Researcher: What is the target, and what is its binding site like?

Modeller: It is poly(A)-binding protein from Trypanosoma, possibly just one domain of it. The site is mostly helical, with small and hydrophobic residues lying among charged ones. Structures and outcomes here are all computed, and none is measured in an experiment.

Researcher: The target sequence is GSSLASQGQNLSTVLANLTPEQQKNVLGERLYNHIVAINPAAAAKVTGMLLEMDNGEILNLLDTPGLLDAKVQEALEVLNRHMNV

The starting binder, a 92-residue miniprotein, is DEEELDLEDLSPEEFKKYWKAFMKLRFEYKDDFDDAFEENADDIESEEDALELLKELGAEIAEKIEDDEETDDTLDDFVEVMYVKYLRILEQ

The predicted pose of the binder on its target:
Amino acid sequence: GSSLASQGQNLSTVLANLTPEQQKNVLGERLYNHIVAINPAAAAKVTGMLLEMDNGEILNLLDTPGLLDAKVQEALEVLNRHMNV
Amino acid sequence: DEEELDLEDLSPEEFKKYWKAFMKLRFEYKDDFDDAFEENADDIESEEDALELLKELGAEIAEKIEDDEETDDTLDDFVEVMYVKYLRILEQ
Repeated sequence: GSSLASQGQNLSTVLANLTPEQQKNVLGERLYNHIVAINPAAAAKVTGMLLEMDNGEILNLLDTPGLLDAKVQEALEVLNRHMNV
Repeated sequence: DEEELDLEDLSPEEFKKYWKAFMKLRFEYKDDFDDAFEENADDIESEEDALELLKELGAEIAEKIEDDEETDDTLDDFVEVMYVKYLRILEQ
């Protein structure tokens, strides 16, 4: 049957035709979709923080949920420290 | 009164609007922040130094975008993201 499991490969193909800034837009939406399930209140800002990484590194995180979760937690700790929240 | 975006409960449509404004700021101003940080790198020895520089740049941008309410809503978040970026550089 059709498979949604190949999204990582589909994402790489989609990005190959895009400029680096266009890639950031696509990657940002994908990061947000993952992060909103973890912490919806911080998801948009954490997405912005993670976009400072190279796009290849972001793709690796999107393909590796455990690493992505760890990066999200790290970003949340930084936000909590600097927002006085 | 339509405060700044409530990041705790963004619908997909609200996120796209926020993200578009954020990326516009990044596209237009990220290089200015990077250049300012590089030019002042020897003077930036602490978190307070970095924050002061970035707040000054943010204030200049706020004056430039007074007529663009969508972009103004995300400006503080953009400045904070750049601040976090530079804090991590200082720690290394």

The first step is L7I+R26G. Binder L7, in a loop, grazes the target's P40 and A41. Binder R26, in helix 1, forms a salt bridge with target E52 but sits near the like-charged K24. Is the variant a stronger or weaker binder?

Modeller: Far weaker, by prediction, with no reliable bound pose. Glycine cannot form the salt bridge and tends to destabilize helices, so R26G is the likelier cause, though L7I cannot be excluded. The starting design remains the parent sequence, the best so far, on which each new mutation is made.

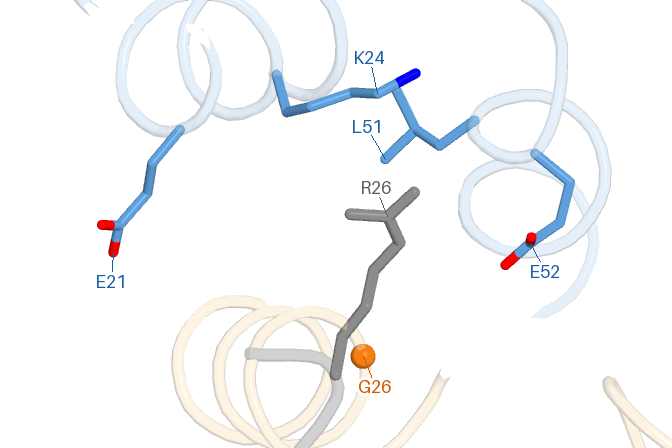
R26G near target E21, K24, L51 and E52, with the old side chain gray, the new one orange and target residues blue. Here and below, any dashes link polar atoms that lie close in one sampled model; the description keeps to bonds found in a majority of the models.

Researcher: Binder Y83, in helix 3, rests against target H82. Would Y83F outcompete the parent sequence?

Modeller: Plausibly not; the predictions look evenly matched. Without the hydroxyl, the ring only brushes target H82 and M83. Binder V81 gains contact with target K45, and binder E91 pairs with target R81, perhaps compensating. Tyrosine stays.

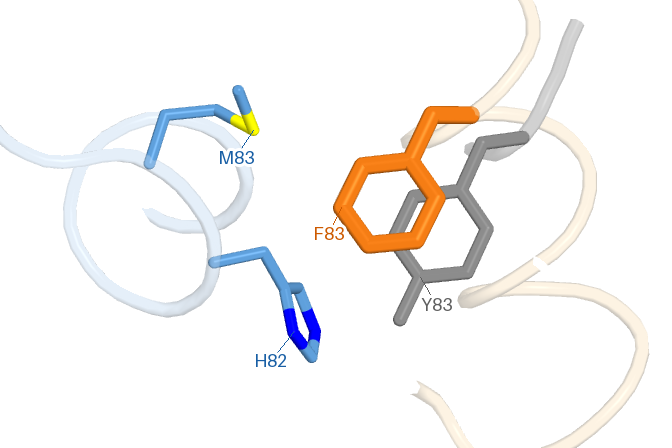
Y83F beside target H82 and M83.

Researcher: Next is K16Q+W19F, both in helix 1. K16 hardly reaches target E29, while W19 lies against target G28, T47, G48 and L51. Does the pair improve recognition?

Modeller: Yes, predicted recognition improves, and both are kept. Q16 packs against target E29 and hydrogen-bonds to N33. F19 keeps target G28 and T47 but trades G48 and L51 for E29 and Y32. Binder F15 and F22 gain packing too, while binder E8 and V84 lose some. The smaller ring may let the helix seat better, or the new hydrogen bond may matter more; this step cannot separate them.

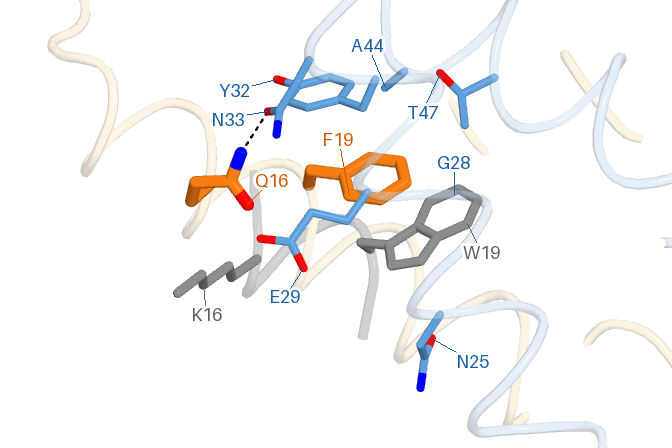
W19F and K16Q among target N25, G28, E29, Y32, N33, A44 and T47.

Researcher: Binder F27, further along helix 1, leans on target E21. Does F27N give the target a stronger partner?

Modeller: Yes, a stronger one in the model, so it is carried forward. N27 still touches target E21 and adds a hydrogen bond to N25, and binder R26 is no longer close to target K24. An amide probably suits this polar patch better than a hydrophobic ring.

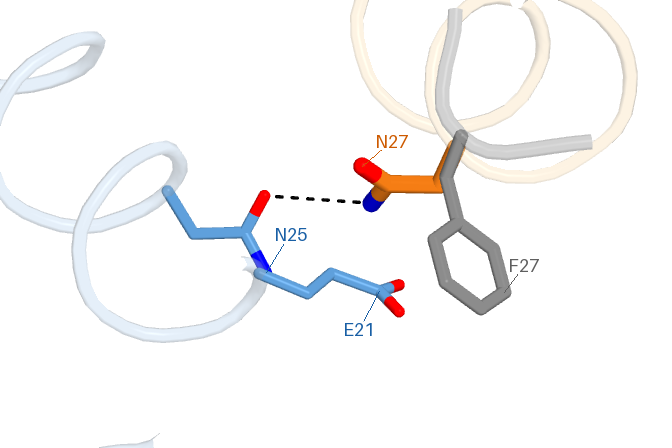
F27N beside target E21 and N25.

Researcher: Binder E8, in the opening loop, now has no lasting target contact. Is E8D stronger or weaker than the parent sequence?

Modeller: Neither; it is predicted to be about on par. The shorter acid makes no steady contact either, so there seems little to gain or lose. E8 stays.

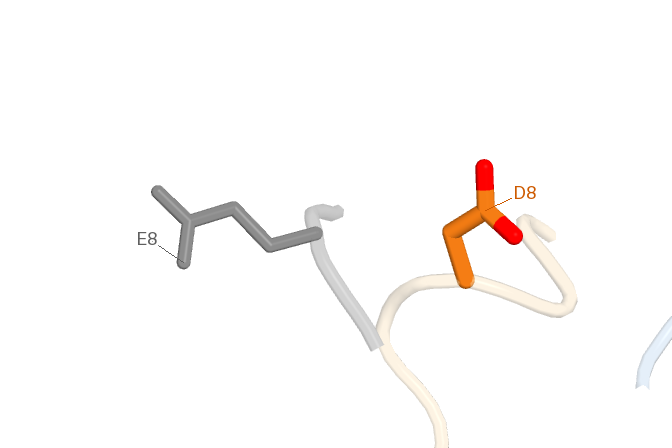
E8D, with the old binder laid onto the new pose and no target residue close enough to draw.

Researcher: Binder F15, in helix 1, sits against target Y32, V36 and P40, with a backbone hydrogen bond to Y32. Would F15L outcompete the parent sequence?

Modeller: Yes, the predictions suggest it would, and it is kept. Leucine retains the hydrogen bond and the contacts with V36 and P40, but gives up packing against Y32. Binder Q16 now lies against that tyrosine, and binder F19 reaches target A44. Leucine may cover the hydrophobic patch while leaving its neighbours room to settle.

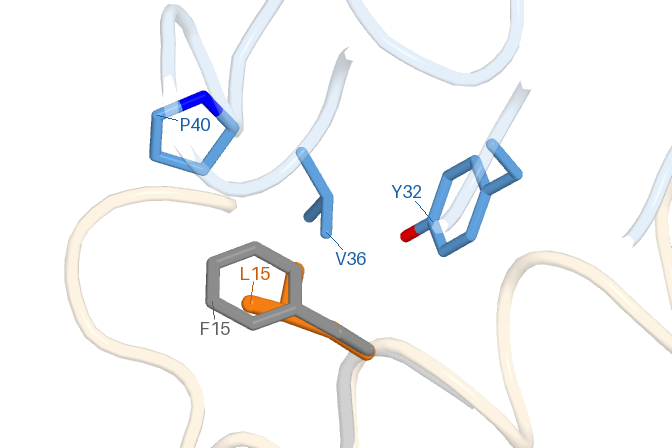
F15L against target Y32, V36 and P40.

Researcher: Binder E8 now skims target P40 and A41. Does reversing its charge with E8K improve recognition?

Modeller: No; predicted recognition is essentially unaffected. Lysine only grazes A41. Neither target residue is charged, which may explain the indifference. The parent sequence stands.

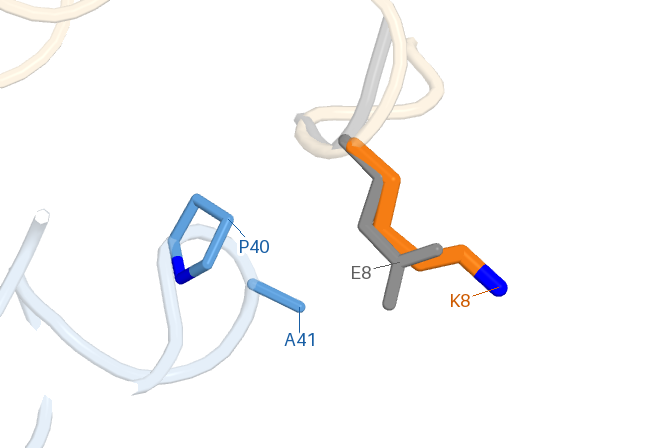
E8K near target P40 and A41.

Researcher: Binder K20, in helix 1, makes glancing contact with target E29. Does K20N make a stronger partner?

Modeller: No, an equivalent one by prediction. Asparagine is just as marginal against E29, and binder Q16 loses its packing on target Y32 and its hydrogen bond to N33. That costs little here, suggesting those contacts are not essential. K20 is retained.

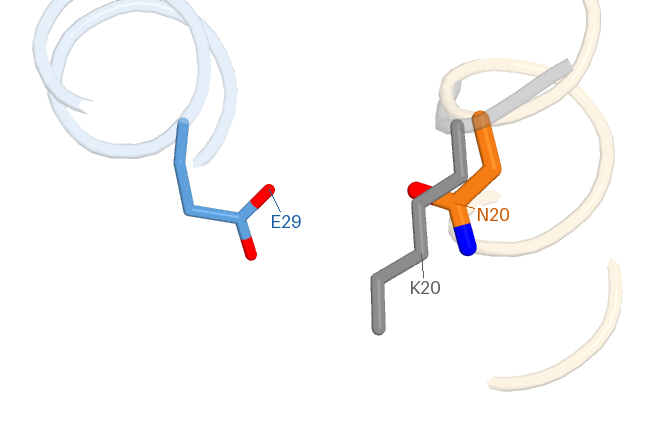
K20N near target E29.

Researcher: In E66D+L87A, binder E66 is a loop residue with no steady target contact, and L87, in helix 3, rests on target H82. Stronger or weaker?

Modeller: Stronger, as modelled, and both join the parent sequence. D66 stays out of contact, and A87 still touches H82. Binder Y83 now packs against that histidine and binder E91 hydrogen-bonds to it, although binder N27 loses a hydrogen bond to target E21. Trimming the leucine may give H82 room among these neighbours, but neither mutation is tested alone.

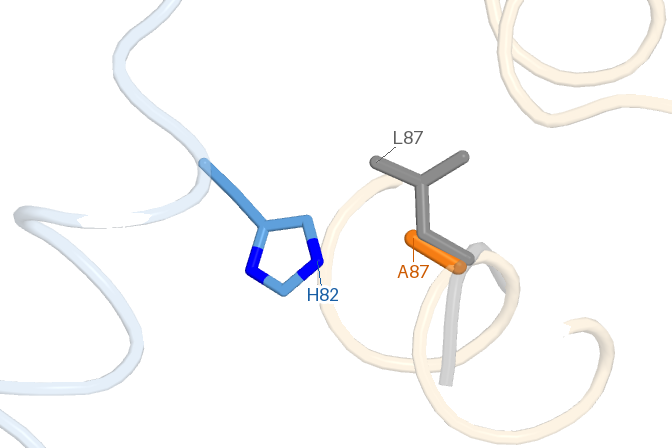
L87A beside target H82.

Researcher: Binder R88, in helix 3, lies against target V78. Would R88I outcompete the parent sequence?

Modeller: Plausibly not; they are predicted to be level. Isoleucine also packs against V78, presumably doing what the arginine's hydrocarbon stem does. R88 stays.

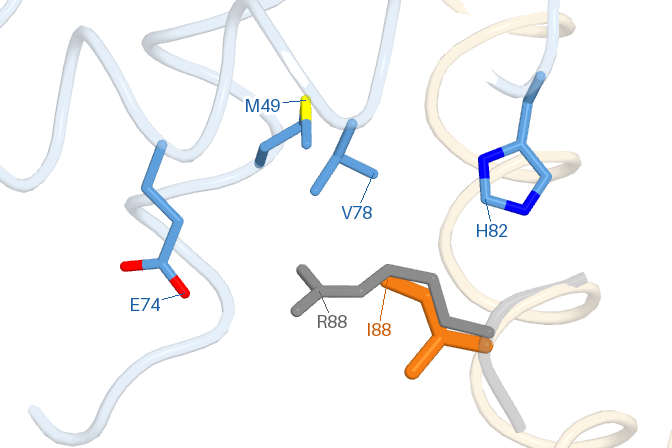
R88I among target M49, E74, V78 and H82.

Researcher: Now D9A+E47K+D72L. Binder D9, in the opening loop, and D72, in helix 3, have no steady target contact; E47, in helix 2, just brushes target H82. Does recognition improve?

Modeller: Yes, it improves in the prediction, and all three are kept. A9 and L72 remain out of contact, K47 still only brushes H82, and binder E8 regains packing on target A41. The contacts hardly explain the gain. Removing acids from a very acidic binder might help its fold or its approach to the target's glutamates, but no single mutation can be credited.

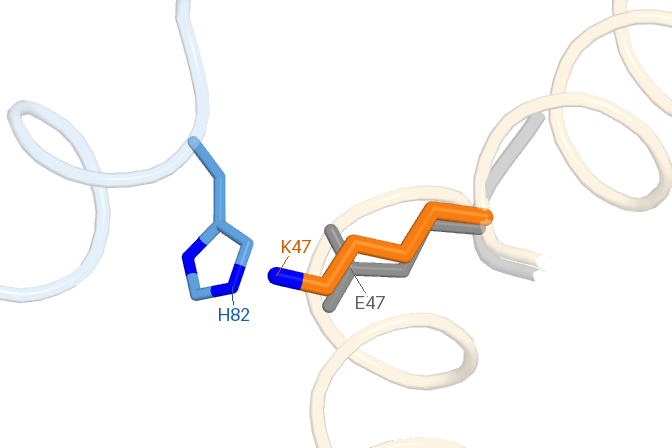
E47K near target H82.

Researcher: Then L51M+E69P. Binder L51, in helix 2, touches target V85, and E69, in helix 3, has no regular target contact. Is this a stronger partner?

Modeller: No, a computed equivalent, so neither is kept. Neither new residue holds a target contact. Binder Y83 also loses target V85, and binder V84 loses target H82. Packing at this end of the target appears to be forgiving.

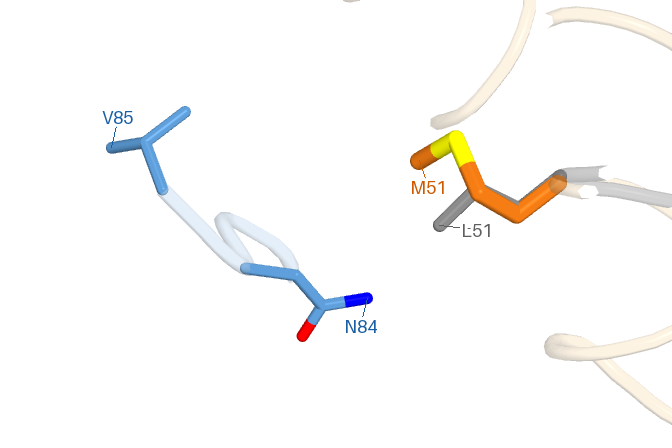
L51M near target N84 and V85.

Researcher: K20N comes up on the current parent sequence, where K20 still grazes target E29. Is it stronger or weaker?

Modeller: Predicted to be far weaker, with no dependable pose, so K20 stays. Asparagine removes a positive charge near E29 and favors helices less than lysine, but that also held when the mutation was neutral. The contacts do not explain the difference. It may reflect the intervening mutations or uncertainty in the prediction.

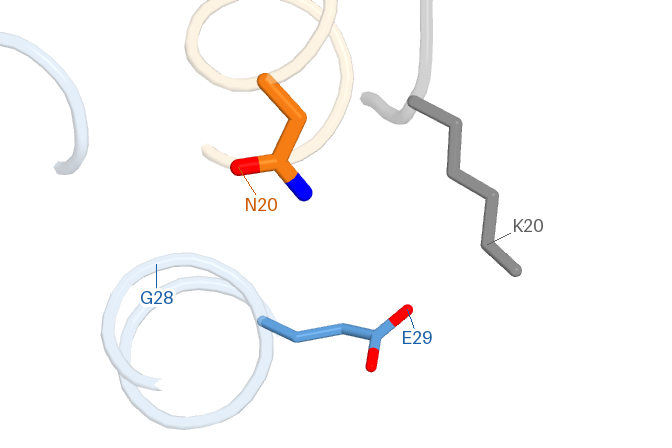
K20N near target G28 and E29, with the variant laid onto the earlier design's pose.

Researcher: Binder E8 now rests on target A41. Would E8D outcompete the parent sequence in this setting?

Modeller: Plausibly not; the two look evenly matched in the model. D8 only skims target P40 and A41, while binder Y83 shifts from target V85 to M83. Position 8 seems peripheral, and glutamate remains.

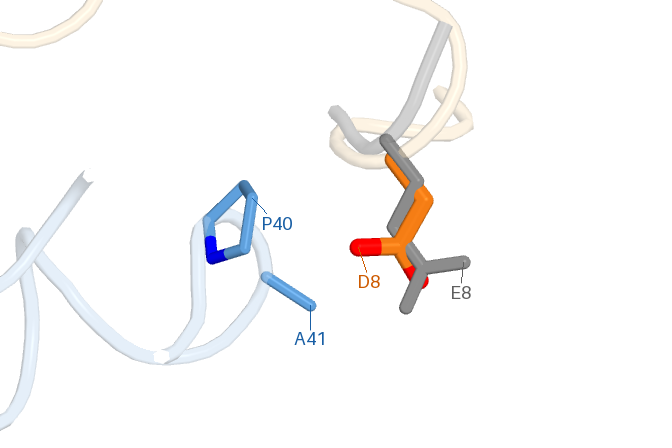
E8D near target P40 and A41.

Researcher: Binder R88 still lies against target V78. Does R88I improve recognition with this parent sequence?

Modeller: No; predicted recognition is about unchanged, although isoleucine now scarcely reaches V78. Neither the positive charge nor close packing seems decisive here. Arginine is retained.

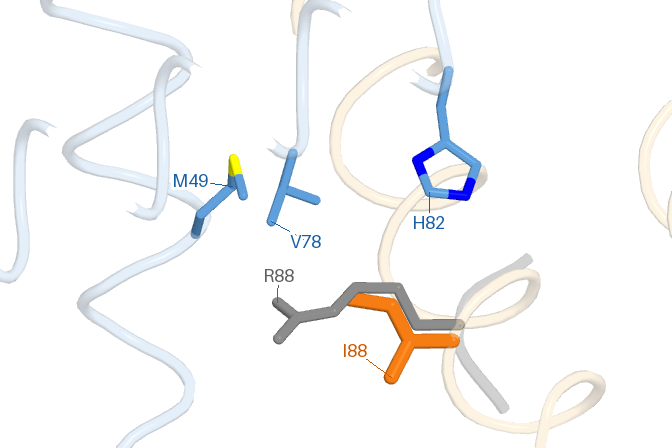
R88I near target M49, V78 and H82.

Researcher: E80D+Y83F changes helix 3. Binder E80 packs against target K45 and forms a salt bridge with it, and Y83 contacts target H82 and V85. Does the target get a stronger partner?

Modeller: No, an equivalent one is expected, and the parent sequence stands. D80 preserves both interactions with K45 and adds target M83. F83 moves to M83 as well, and binder E91 loses its hydrogen bond to target H82. Either acid can evidently reach the lysine, and the ring may simply exchange one contact surface for another.

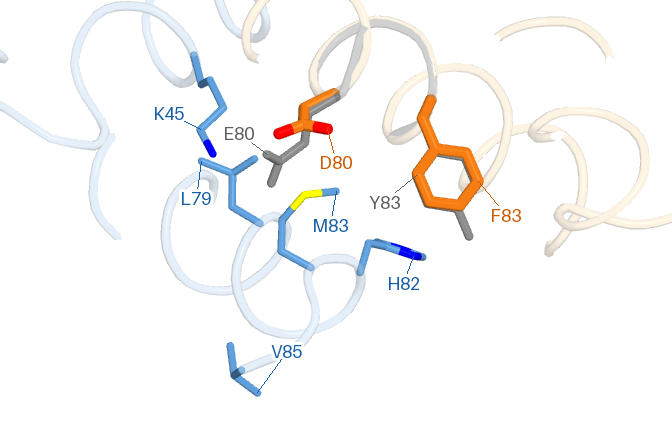
E80D and Y83F among target K45, L79, H82, M83 and V85.

Researcher: Binder K30, in helix 1, forms a salt bridge with target E52. Is K30R stronger or weaker?

Modeller: Neither, about on par by prediction. Arginine keeps the bridge, so either positive side chain seems to serve. Binder E8 slips off target A41 and binder Y83 off target V85, at little apparent cost. K30 stays.

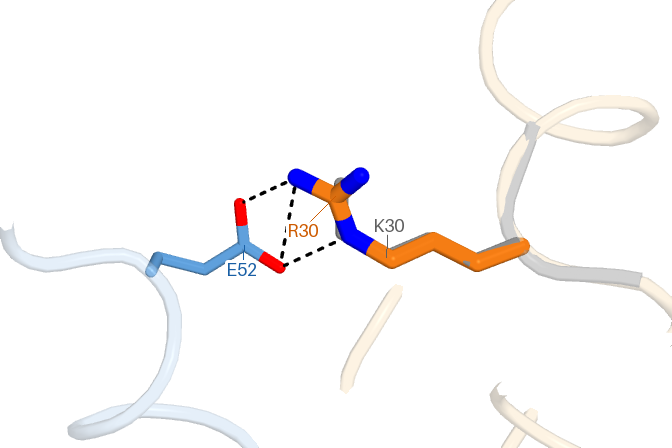
K30R beside target E52.

Researcher: Which design is best overall?

Modeller: The one carrying D9A+F15L+K16Q+W19F+F27N+E47K+E66D+D72L+L87A. It is predicted to bind far better than the start, with a confidently modelled interface.

Its sequence is DEEELDLEALSPEELQKYFKAFMKLRNEYKDDFDDAFEENADDIESKEDALELLKELGAEIAEKIDDDEETLDTLDDFVEVMYVKYARILEQ

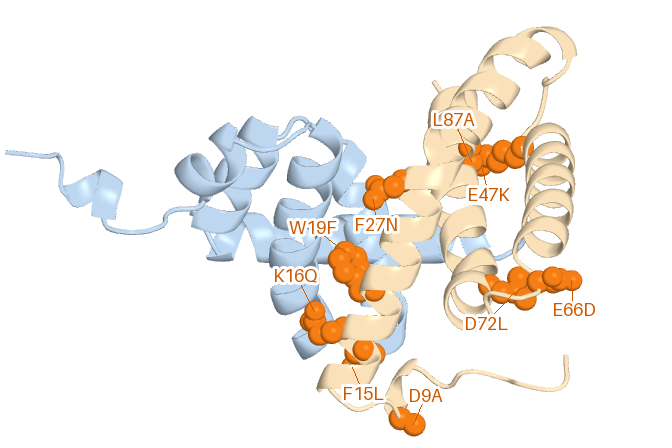
The whole final complex, with the target pale blue, the binder pale orange and side chains that differ from the start as orange spheres.

Researcher: What does this target want from a binder?

Modeller: The predictions favor an interface carried by helices 1 and 3, with hydrophobic side chains of moderate size at its centre. Binder L15 covers target V36 and P40, F19 spans target G28, Y32, A44 and T47, and F22 lies over target A44 and G48. Around them, amides fit the polar surface: binder Q16 at target N33, and binder N27 at target E21 and N25.

The modelled interface also pairs opposite charges, with binder R26, K30 and K85 at target E52, and binder D77 and E80 at target K45. Arginine serves equally at 30 and aspartate at 80, while 77 and 85 are untested. Near target H82, a small residue at binder 87 goes with better predictions, though only as part of a pair. Binder positions 8, 83 and 88 tolerate the substitutions tried.

The predictions argue against aromatic rings at binder 15 and 27 and, less directly, against tryptophan at 19. They also favor avoiding glycine at 26, which is tested only alongside L7I, and asparagine at 20, which is harmless in one parent sequence and severely damaging in another.